# Side-chain swaps in a minibinder against an archaeal amino-acid acetyltransferase

The target was an amino-acid acetyltransferase from Archaea.

Target sequence: MDFDIRKATQADLKDIKTILSFYYLDTENVEKNLPEFIVAQTNNKIIGCACLDLGDVVELRSIAILPSYRNKGVGSKLVDIILKRAQDLTDIVYLRTTSPVFFEKKGFKSLQNSEKKIIWKDCAQCDKYDICRQTVMKMERTLK

Starting binder sequence: GEEETIEELIERYVEKMSEKGIDIDKEDVEEAVEIMLEDESEEEVKRALKELIEYREEHFHGKSRVIILDD

Co-folded model of the target and the binder:
């Protein structure tokens, strides 16, 4: 399948929010983080996105591919590009995912579940913490 | 009937998530489905939705900043 990956623009905002909302992923910070969003595009439509959140910790987040476009290399390409960006900016990048096997192949290592409460206040304050299946993972810069 | 329509699959996805305390906006689901139908057959979109529903049953998470990616 032919697709391109590019930086998001303001014109992509609604489409990004649609993809994230479809999966019940956070849309509250899309406008703030838009400069760090990339999108996957085919036939003039957005089918996936990814973001690097440059907060207190640097986090790979807001990654989603519309279901019928999965398993075609789109997610892998999005992640490879955003990780290259992360390695230019920080020694450590984190993520929280229900797909830990995918990110292990990208070089991430899983952390203990208790780390979620330590690293993120939203996990420390989450009423669904005990049933959440998200794995916390990190990747450290290889230049160490 | 015997075969779920796309509209029935959309409703089942929203209902299953609501049973877990996750309130997904049906209009956002409808929009995402319309995007997929531009390039994919109705049969492929139905299959993808069924796989998603099964995935979300097993991989529950609260509102999160984090991806669902199986590529």
């Amino acid at each position: 399948m032919d697709f391109d990956i590019r930086k998001a623009t303001q014109a992509d905002l609604k489409d990004i929010k649609t993809i994230l909302s479809f999966y019940y992923l956070d849309t509250e910070n899309v406008e703030k983080n838009l400069p760090e969003f990339i999108v996957a595009q085919t036939n003039n439509k957005i089918i996936g996105c990814a973001c690097l959140d440059l907060g207190d910790v640097v986090e790979l987040r807001s990654i989603a591919i519309l279901p019928s476009y999965r398993n075609k290399g789109v997610g892998s390409k999005l992640v490879d590009i955003i990780l290259k960006r992360a390695q230019d900016l920080t020694d450590i990048v984190y993520l929280r995912t229900t797909s830990p096997v995918f990110f292990e192949k990208k070089g991430f290592k899983s952390l203990q579940n208790s780390e979620k409460k330590i690293i993120w206040k939203d996990c420390a304050q989450c009423d669904k913490y005990d049933i959440c299946r998200q794995t916390v993972m990190k990747m450290e810069r290889t230049l160490k | 009937g015997e075969e779920e329509t796309i509209e029935e699959l959309i409703e089942r996805y929203v209902e299953k998530m609501s049973e877990k305390g996750i309130d997904i906006d049906k209009e956002d689901v409808e929009e995402a489905v319309e995007i997929m139908l531009e390039d994919e057959s109705e049969e492929e979109v139905k299959r993808a939705l069924k796989e998603l529903i099964e995935y979300r049953e097993e991989h529950f998470h609260g509102k999160s900043r984090v991806i669902i990616l199986d590529d």

All structures and effects on binding below are a prediction model's presumably reasonable estimates, and none was measured.

## 1. M36I and D70E

Binder Met36, in helix 2, lay across target Leu66, Pro67, Ser68 and Tyr69, while loop residue Asp70 only grazed the target. Compared with the starting sequence, the variant showed a large loss of predicted affinity and was discarded. Glu70 hydrogen-bonded to the backbone of target Gly75, but Ile36 reached only Leu66. The branched side chain probably covered this patch less well than the longer methionine.

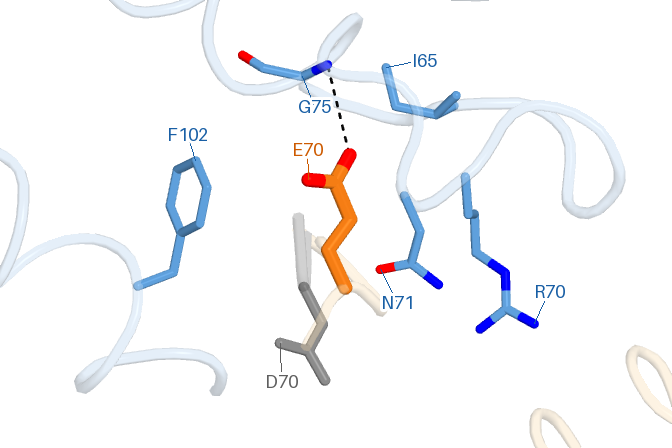
D70E near target Arg70, Asn71 and Gly75, with the old side chain gray, the new one orange and target residues blue. Here and below, any dashes link polar atoms that lie close in one sampled model; the text counts only contacts that most of the models share.

## 2. Y13N and I67M

Binder Tyr13, in helix 1, packed against target Phe22 and hydrogen-bonded to its backbone; loop residue Ile67 made only light contact. Predicted binding dropped sharply, and the parent sequence stayed. Met67 gained packing on target Tyr23 and a backbone hydrogen bond with Ile63, but Asn13 had no stable contact. Losing the aromatic ring beside Phe22 was the likelier cause.

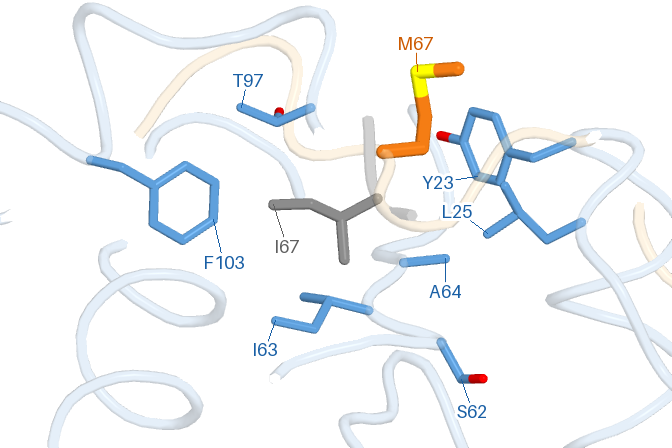
I67M near target Tyr23, Leu25 and Ile63.

## 3. R65H and D71N

In the binder's C-terminal loop, Arg65 formed a salt bridge with target Asp122 but sat against the like-charged Arg61 and Arg96. Asp71 brushed target Arg70 and Asn71. These swaps raised predicted binding, and both entered the parent sequence. His65 packed on target Thr97 and Thr98 and hydrogen-bonded to the latter, while binder Asn71 bonded through its backbone to target Asn71. Relief of charge repulsion may have contributed, although neither swap was tried alone.

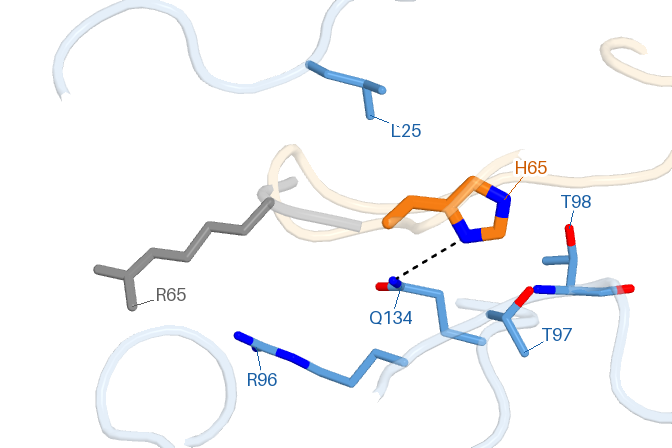
R65H near target Arg96, Thr97 and Thr98, with the old binder laid onto the new pose.

## 4. L52Y and K63S

Binder Leu52, in helix 3, contacted target Phe22 and Tyr23, and loop residue Lys63 lay along target Tyr24 to Asp26. With both swaps in place, predicted binding was about the same, so the parent sequence was retained. Tyr52 kept leucine's partners, suggesting room for a ring. Ser63 gave up the lysine's contacts, which appeared dispensable.

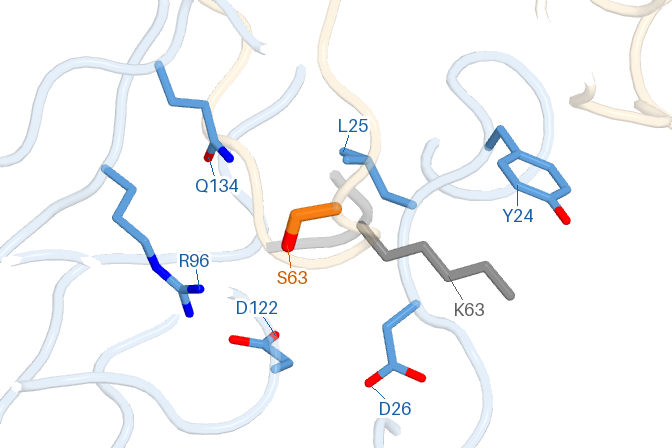
K63S with target Tyr24, Leu25, Asp26 and Asp122.

## 5. D39A and Y55T

Binder Asp39, in helix 2, formed a salt bridge with target Lys45 and hydrogen bonds to Asn43 and Tyr69. Tyr55, in helix 3, hydrogen-bonded to target Thr98. Relative to the parent sequence, the variant lost much of its predicted affinity and was rejected. It could not be placed reliably on the target, so its contacts were unknown. Removal of the aspartate's polar network was a plausible cause.

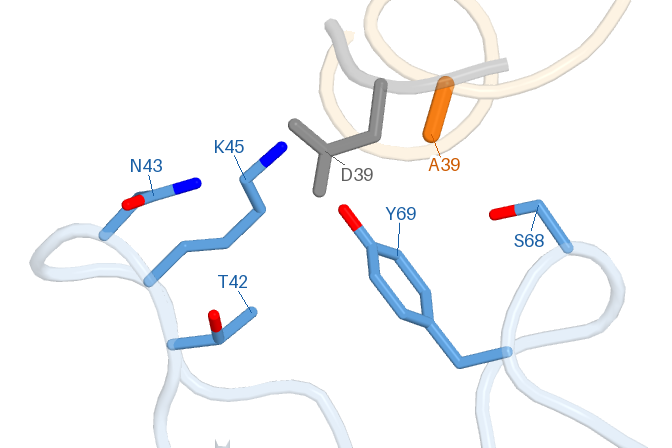
D39A near target Asn43, Lys45 and Tyr69.

## 6. I22L, E40F and V66I

All were binder loop positions: Ile22 touched target Tyr24, Glu40 touched Ser68, and Val66 packed against Arg61, Ile63 and Phe103. Predicted binding rose, and the variant became the parent sequence. Leu22 stayed on Tyr24, Ile66 made only light contact, and Phe40 spread across target Ser68, Tyr69 and Lys72. The ring's broader coverage may have helped, but its effect was not isolated.

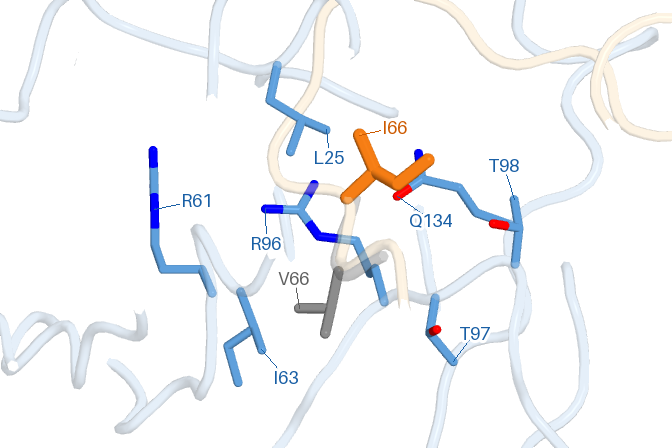
V66I near target Arg61, Ile63 and Arg96.

## 7. D28R and F60L

Binder Asp28, in helix 2, hydrogen-bonded to target Ser21, and loop residue Phe60 rested on target Lys128 and Ile131. The swaps lowered predicted binding substantially and were not kept. Arg28 left Ser21 for target Tyr24 and Leu25, Leu60 packed on Arg133, and binder Glu31 lost its salt bridge with target Lys14. Arginine may have been too long for the site beside Ser21.

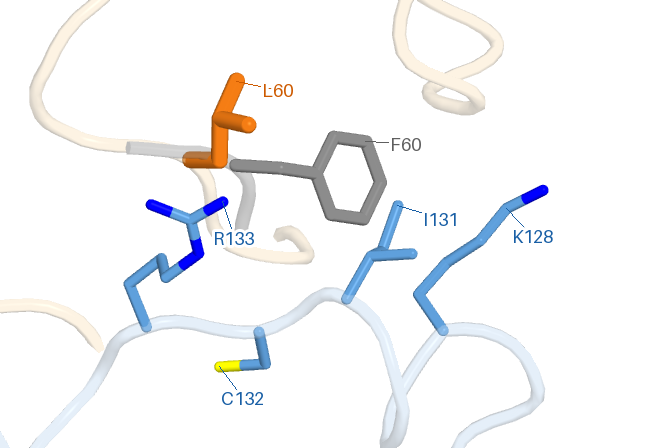
F60L near target Lys128, Ile131 and Arg133.

## 8. I24Y and I67N

In the binder's loops, Ile24 packed against target Phe22 and Tyr24, and Ile67 grazed Ile63 and Thr98. With these swaps, predicted binding was weaker than for the parent sequence, which remained. Tyr24 of the binder hydrogen-bonded to the target backbone from Phe22 to Tyr24, and Asn67 bonded through its backbone to Ile63. Binder His65 lost target Arg61, but the contacts did not clearly explain the decline.

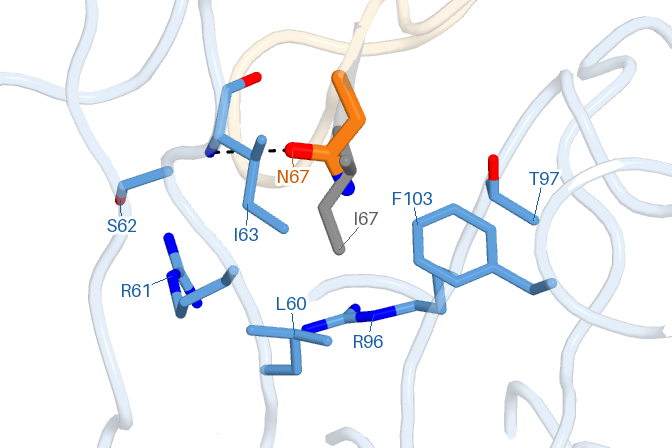
I67N near target Ser62, Ile63 and Phe103.

## 9. H65E and I66L

Binder loop residue His65 lay against target Arg61 and Arg96, hydrogen-bonding to the former, while Ile66 made glancing contacts. The variant showed essentially no change in predicted affinity and was not adopted. Leu66 packed on target Ile63 and Phe103, among others. Glu65 formed a salt bridge with Arg61 but approached target Asp122, so attraction and repulsion may have cancelled.

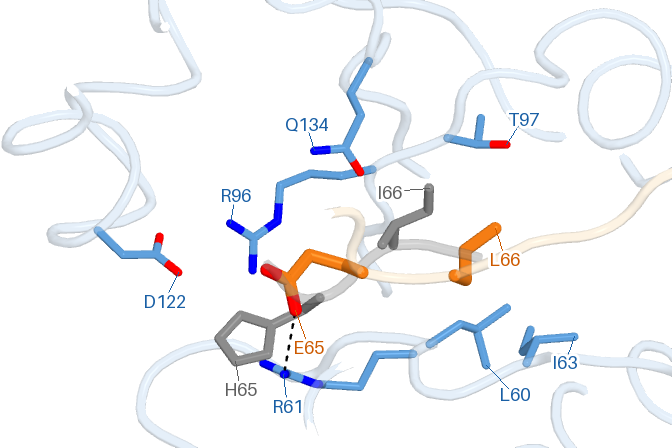
H65E and I66L near target Arg61, Ile63, Arg96 and Asp122.

## 10. I24M, F40M and R56W

Binder Ile24 touched target Phe22 and Tyr24, and Phe40 covered Ser68, Tyr69 and Lys72. Arg56, in helix 3, hydrogen-bonded to the backbone of target Tyr23. Predicted binding fell steeply, and the swaps were discarded. Met24 kept only target Tyr24, Met40 kept only Ser68, and Trp56 packed on Tyr24. Binder Tyr13 also lost its packing on Phe22, so poorer burial of that ring may have mattered.

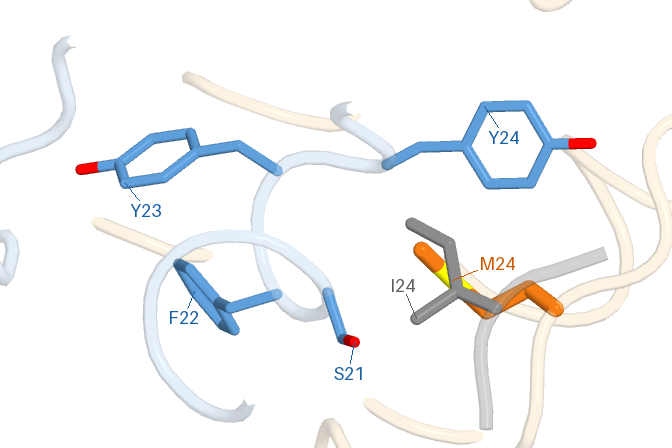
I24M near target Phe22, Tyr23 and Tyr24.

## 11. F40R and I67H

Binder Phe40 lay on target Ser68, Tyr69 and Lys72, and Ile67 grazed Ile63 and Thr98. The pair greatly lowered predicted binding, leaving the parent sequence unchanged. His67 gained target Tyr23 and a backbone bond with Ile63. Arg40 hydrogen-bonded to the Ser68 backbone but lost Lys72, and its positive charge was possibly unwelcome near that lysine.

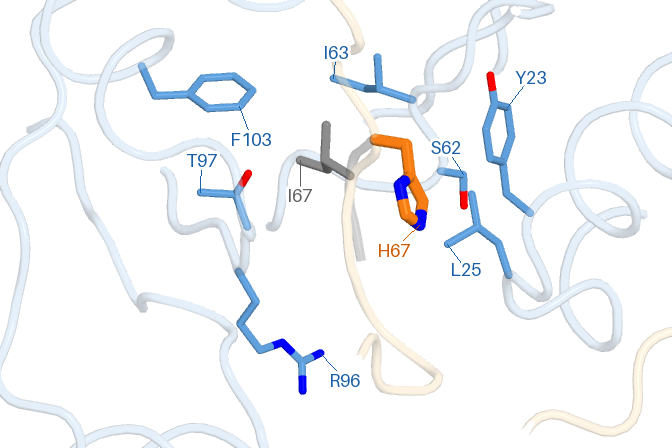
I67H near target Tyr23, Leu25 and Ile63.

## 12. M17I and I24Q

Binder Met17, in helix 1, skimmed target Tyr23 and Tyr24, while Ile24 packed on Phe22 and Tyr24. With these swaps, predicted binding was far weaker, and neither was kept. Neither new residue held a stable contact, and binder Tyr13 lost its packing on Phe22. Polar glutamine was probably a poor partner for this aromatic patch.

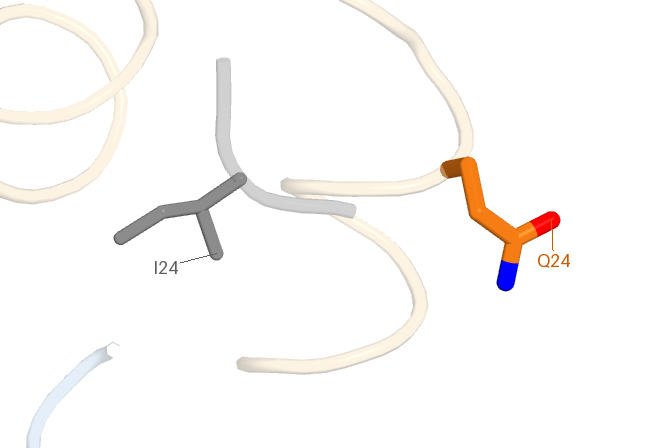
I24Q, with the old binder laid onto the new pose and no target residue close enough to draw.

## 13. L49Y and I67L

Binder Leu49, in helix 3, packed against target Phe22, and Ile67 touched the target only lightly. Against the parent sequence, the variant showed a large loss of predicted affinity and was rejected. Tyr49 still met Phe22, and Leu67 gained target Tyr23, Leu25 and a backbone bond with Ile63. These contacts did not explain the loss, though tyrosine may have crowded the site.

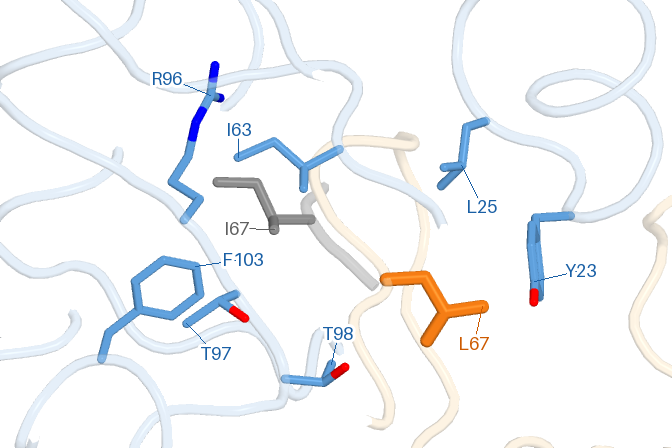
I67L near target Tyr23, Leu25 and Ile63.

## 14. I35V and D39F

In binder helix 2, Ile35 packed on target Lys45 and Leu66, and Asp39 bonded to Asn43, Lys45 and Tyr69. Predicted binding dropped sharply, so the parent sequence stayed. No reliable binding arrangement emerged. As in round 5, the missing carboxylate was a likely cause, here possibly compounded by the smaller valine.

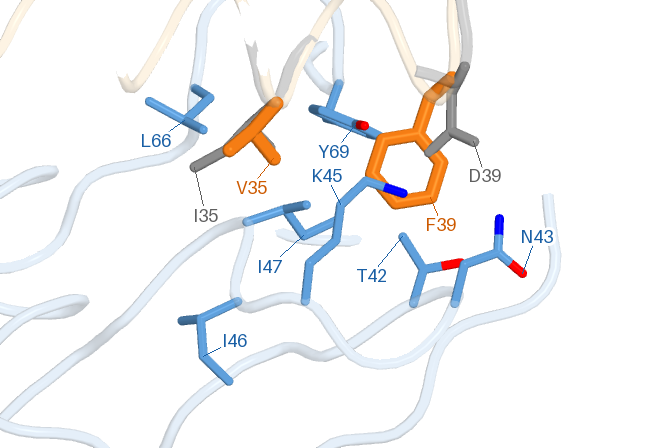
I35V and D39F near target Asn43, Lys45, Leu66 and Tyr69, with the variant laid onto the earlier design's pose.

## 15. D39A, I67F and I68M

Binder Asp39 held its polar network around target Lys45, while loop residues Ile67 and Ile68 brushed the target near Ile63. The swaps lowered predicted binding markedly and were discarded. Phe67 packed on target Tyr23 and Leu25, and Met68 reached Phe102 and Phe103. However, Ala39 hardly reached Lys45, and binder Glu38 lost its salt bridge there too. The added packing apparently could not replace these polar contacts.

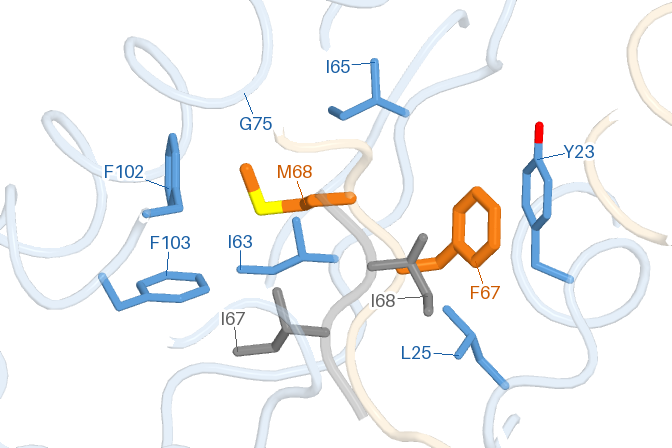
I67F and I68M near target Tyr23, Leu25, Ile63, Phe102 and Phe103.

## 16. R56L and I67M

Binder Arg56 hydrogen-bonded to the backbone of target Tyr23, and Ile67 grazed Ile63 and Thr98. With both swaps, predicted binding roughly matched that of the parent sequence, which was retained. Leu56 had no lasting contact, while Met67 gained Tyr23 and a backbone bond with Ile63. Methionine thus seemed tolerated, pointing to Y13N as the main problem in round 2.

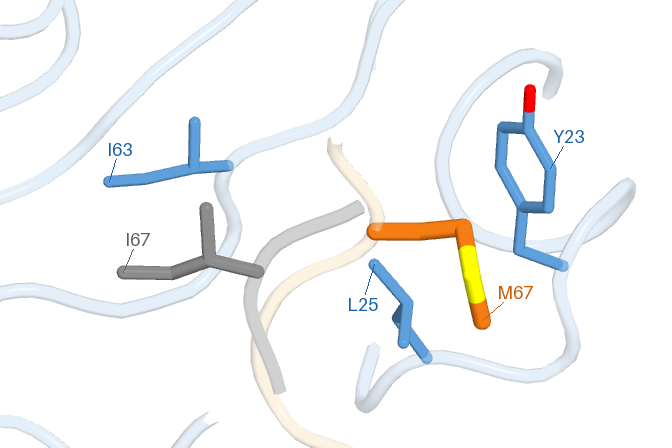
I67M near target Tyr23, Leu25 and Ile63, with the old binder laid onto the new pose.

## 17. L22A and D28T

Binder loop residue Leu22 touched target Tyr24, and Asp28, in helix 2, hydrogen-bonded to Ser21. The variant showed a gain in predicted affinity and became the parent sequence. Ala22 still reached Tyr24, and Thr28 packed against target Thr18, Ser21 and Phe22. Binder Phe60 moved from target Lys128 and Ile131 to Tyr24. Threonine's compact, partly nonpolar side chain plausibly suited this helix face, although L22A may have contributed.

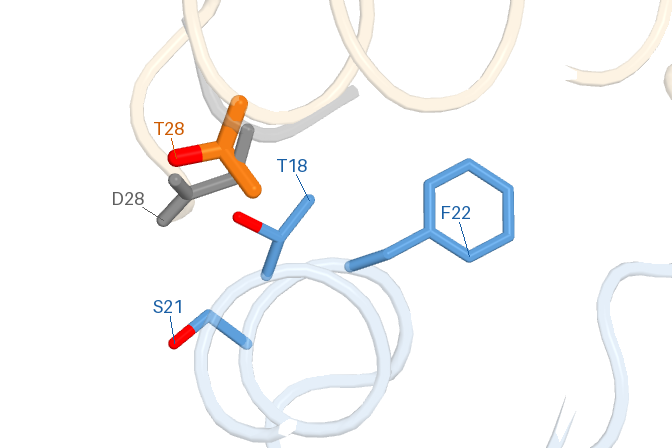
D28T near target Thr18, Ser21 and Phe22.

## 18. E31T and F40N

Binder Glu31, in helix 2, hydrogen-bonded to target Thr18, and Phe40 covered Met1, Ser68, Tyr69 and Lys72. Predicted binding stayed level, and the swaps were not adopted. Thr31 packed on Thr18, and Asn40 hydrogen-bonded to Ser68. A ring at binder position 40 therefore appeared not to be essential.

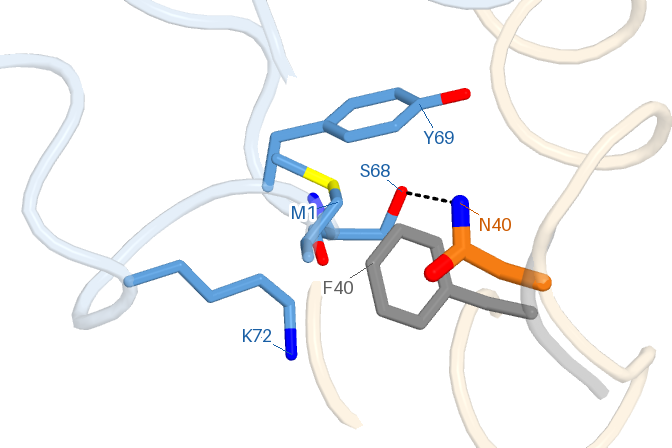
F40N near target Met1, Ser68, Tyr69 and Lys72.

## 19. A48G, Y55H and H59E

In binder helix 3, Ala48 packed on target Pro67 and Ser68, Tyr55 hydrogen-bonded to Thr98, and His59 skimmed Thr98 and Arg133. The swaps lowered predicted binding and were rejected. Gly48 only brushed Pro67, His55 lost stable contact, and Glu59 merely grazed Arg133. Lost contacts and glycine's tendency to loosen helices were both possible causes.

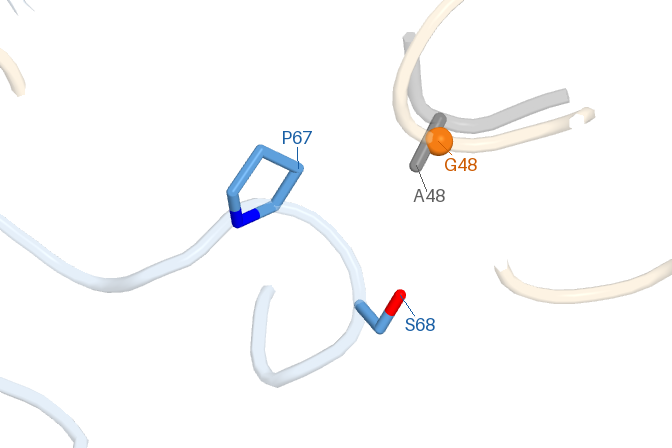
A48G near target Pro67 and Ser68.

## Final design and the target's preferences

The best design came from round 17 and carried I22A, D28T, E40F, R65H, V66I and D71N. It was predicted to bind far better than the starting sequence, with a confidently modelled interface.

Final binder sequence: GEEETIEELIERYVEKMSEKGADIDKETVEEAVEIMLEDFSEEEVKRALKELIEYREEHFHGKSHIIILDN

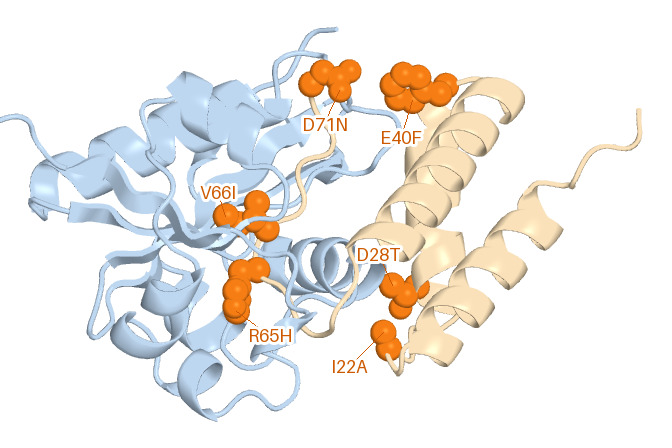
The final complex, with the target pale blue, the binder pale orange and side chains that differ from the start as orange spheres.

Because swaps were always combined, preferences at single positions remain inferences. The predictions favored close packing around target Phe22, Tyr23 and Tyr24 by binder Tyr13, Ile24, Val29, Ala32, Leu49 and Leu52, with a compact threonine at 28. At target Lys45 and Leu66 to Tyr69, they favored the carboxylate of binder Asp39, supported by nonpolar Ile35, Met36 and Ala48. Binder position 40 accepted phenylalanine or asparagine, and the hydrogen-bonding Tyr55 was best kept near target Thr98.

In the binder's C-terminal loop, the predictions favored histidine or glutamate over arginine at 65, beside target Arg61 and Arg96. Aliphatic residues at 66 to 68 suited the surface around target Ile63 and Phe103, although no swap at 67 accompanied a gain. The changes to avoid were removing binder Asp39 or Tyr13, replacing Ile24, shortening Met36, enlarging Leu49, and placing arginine at 28 or 40.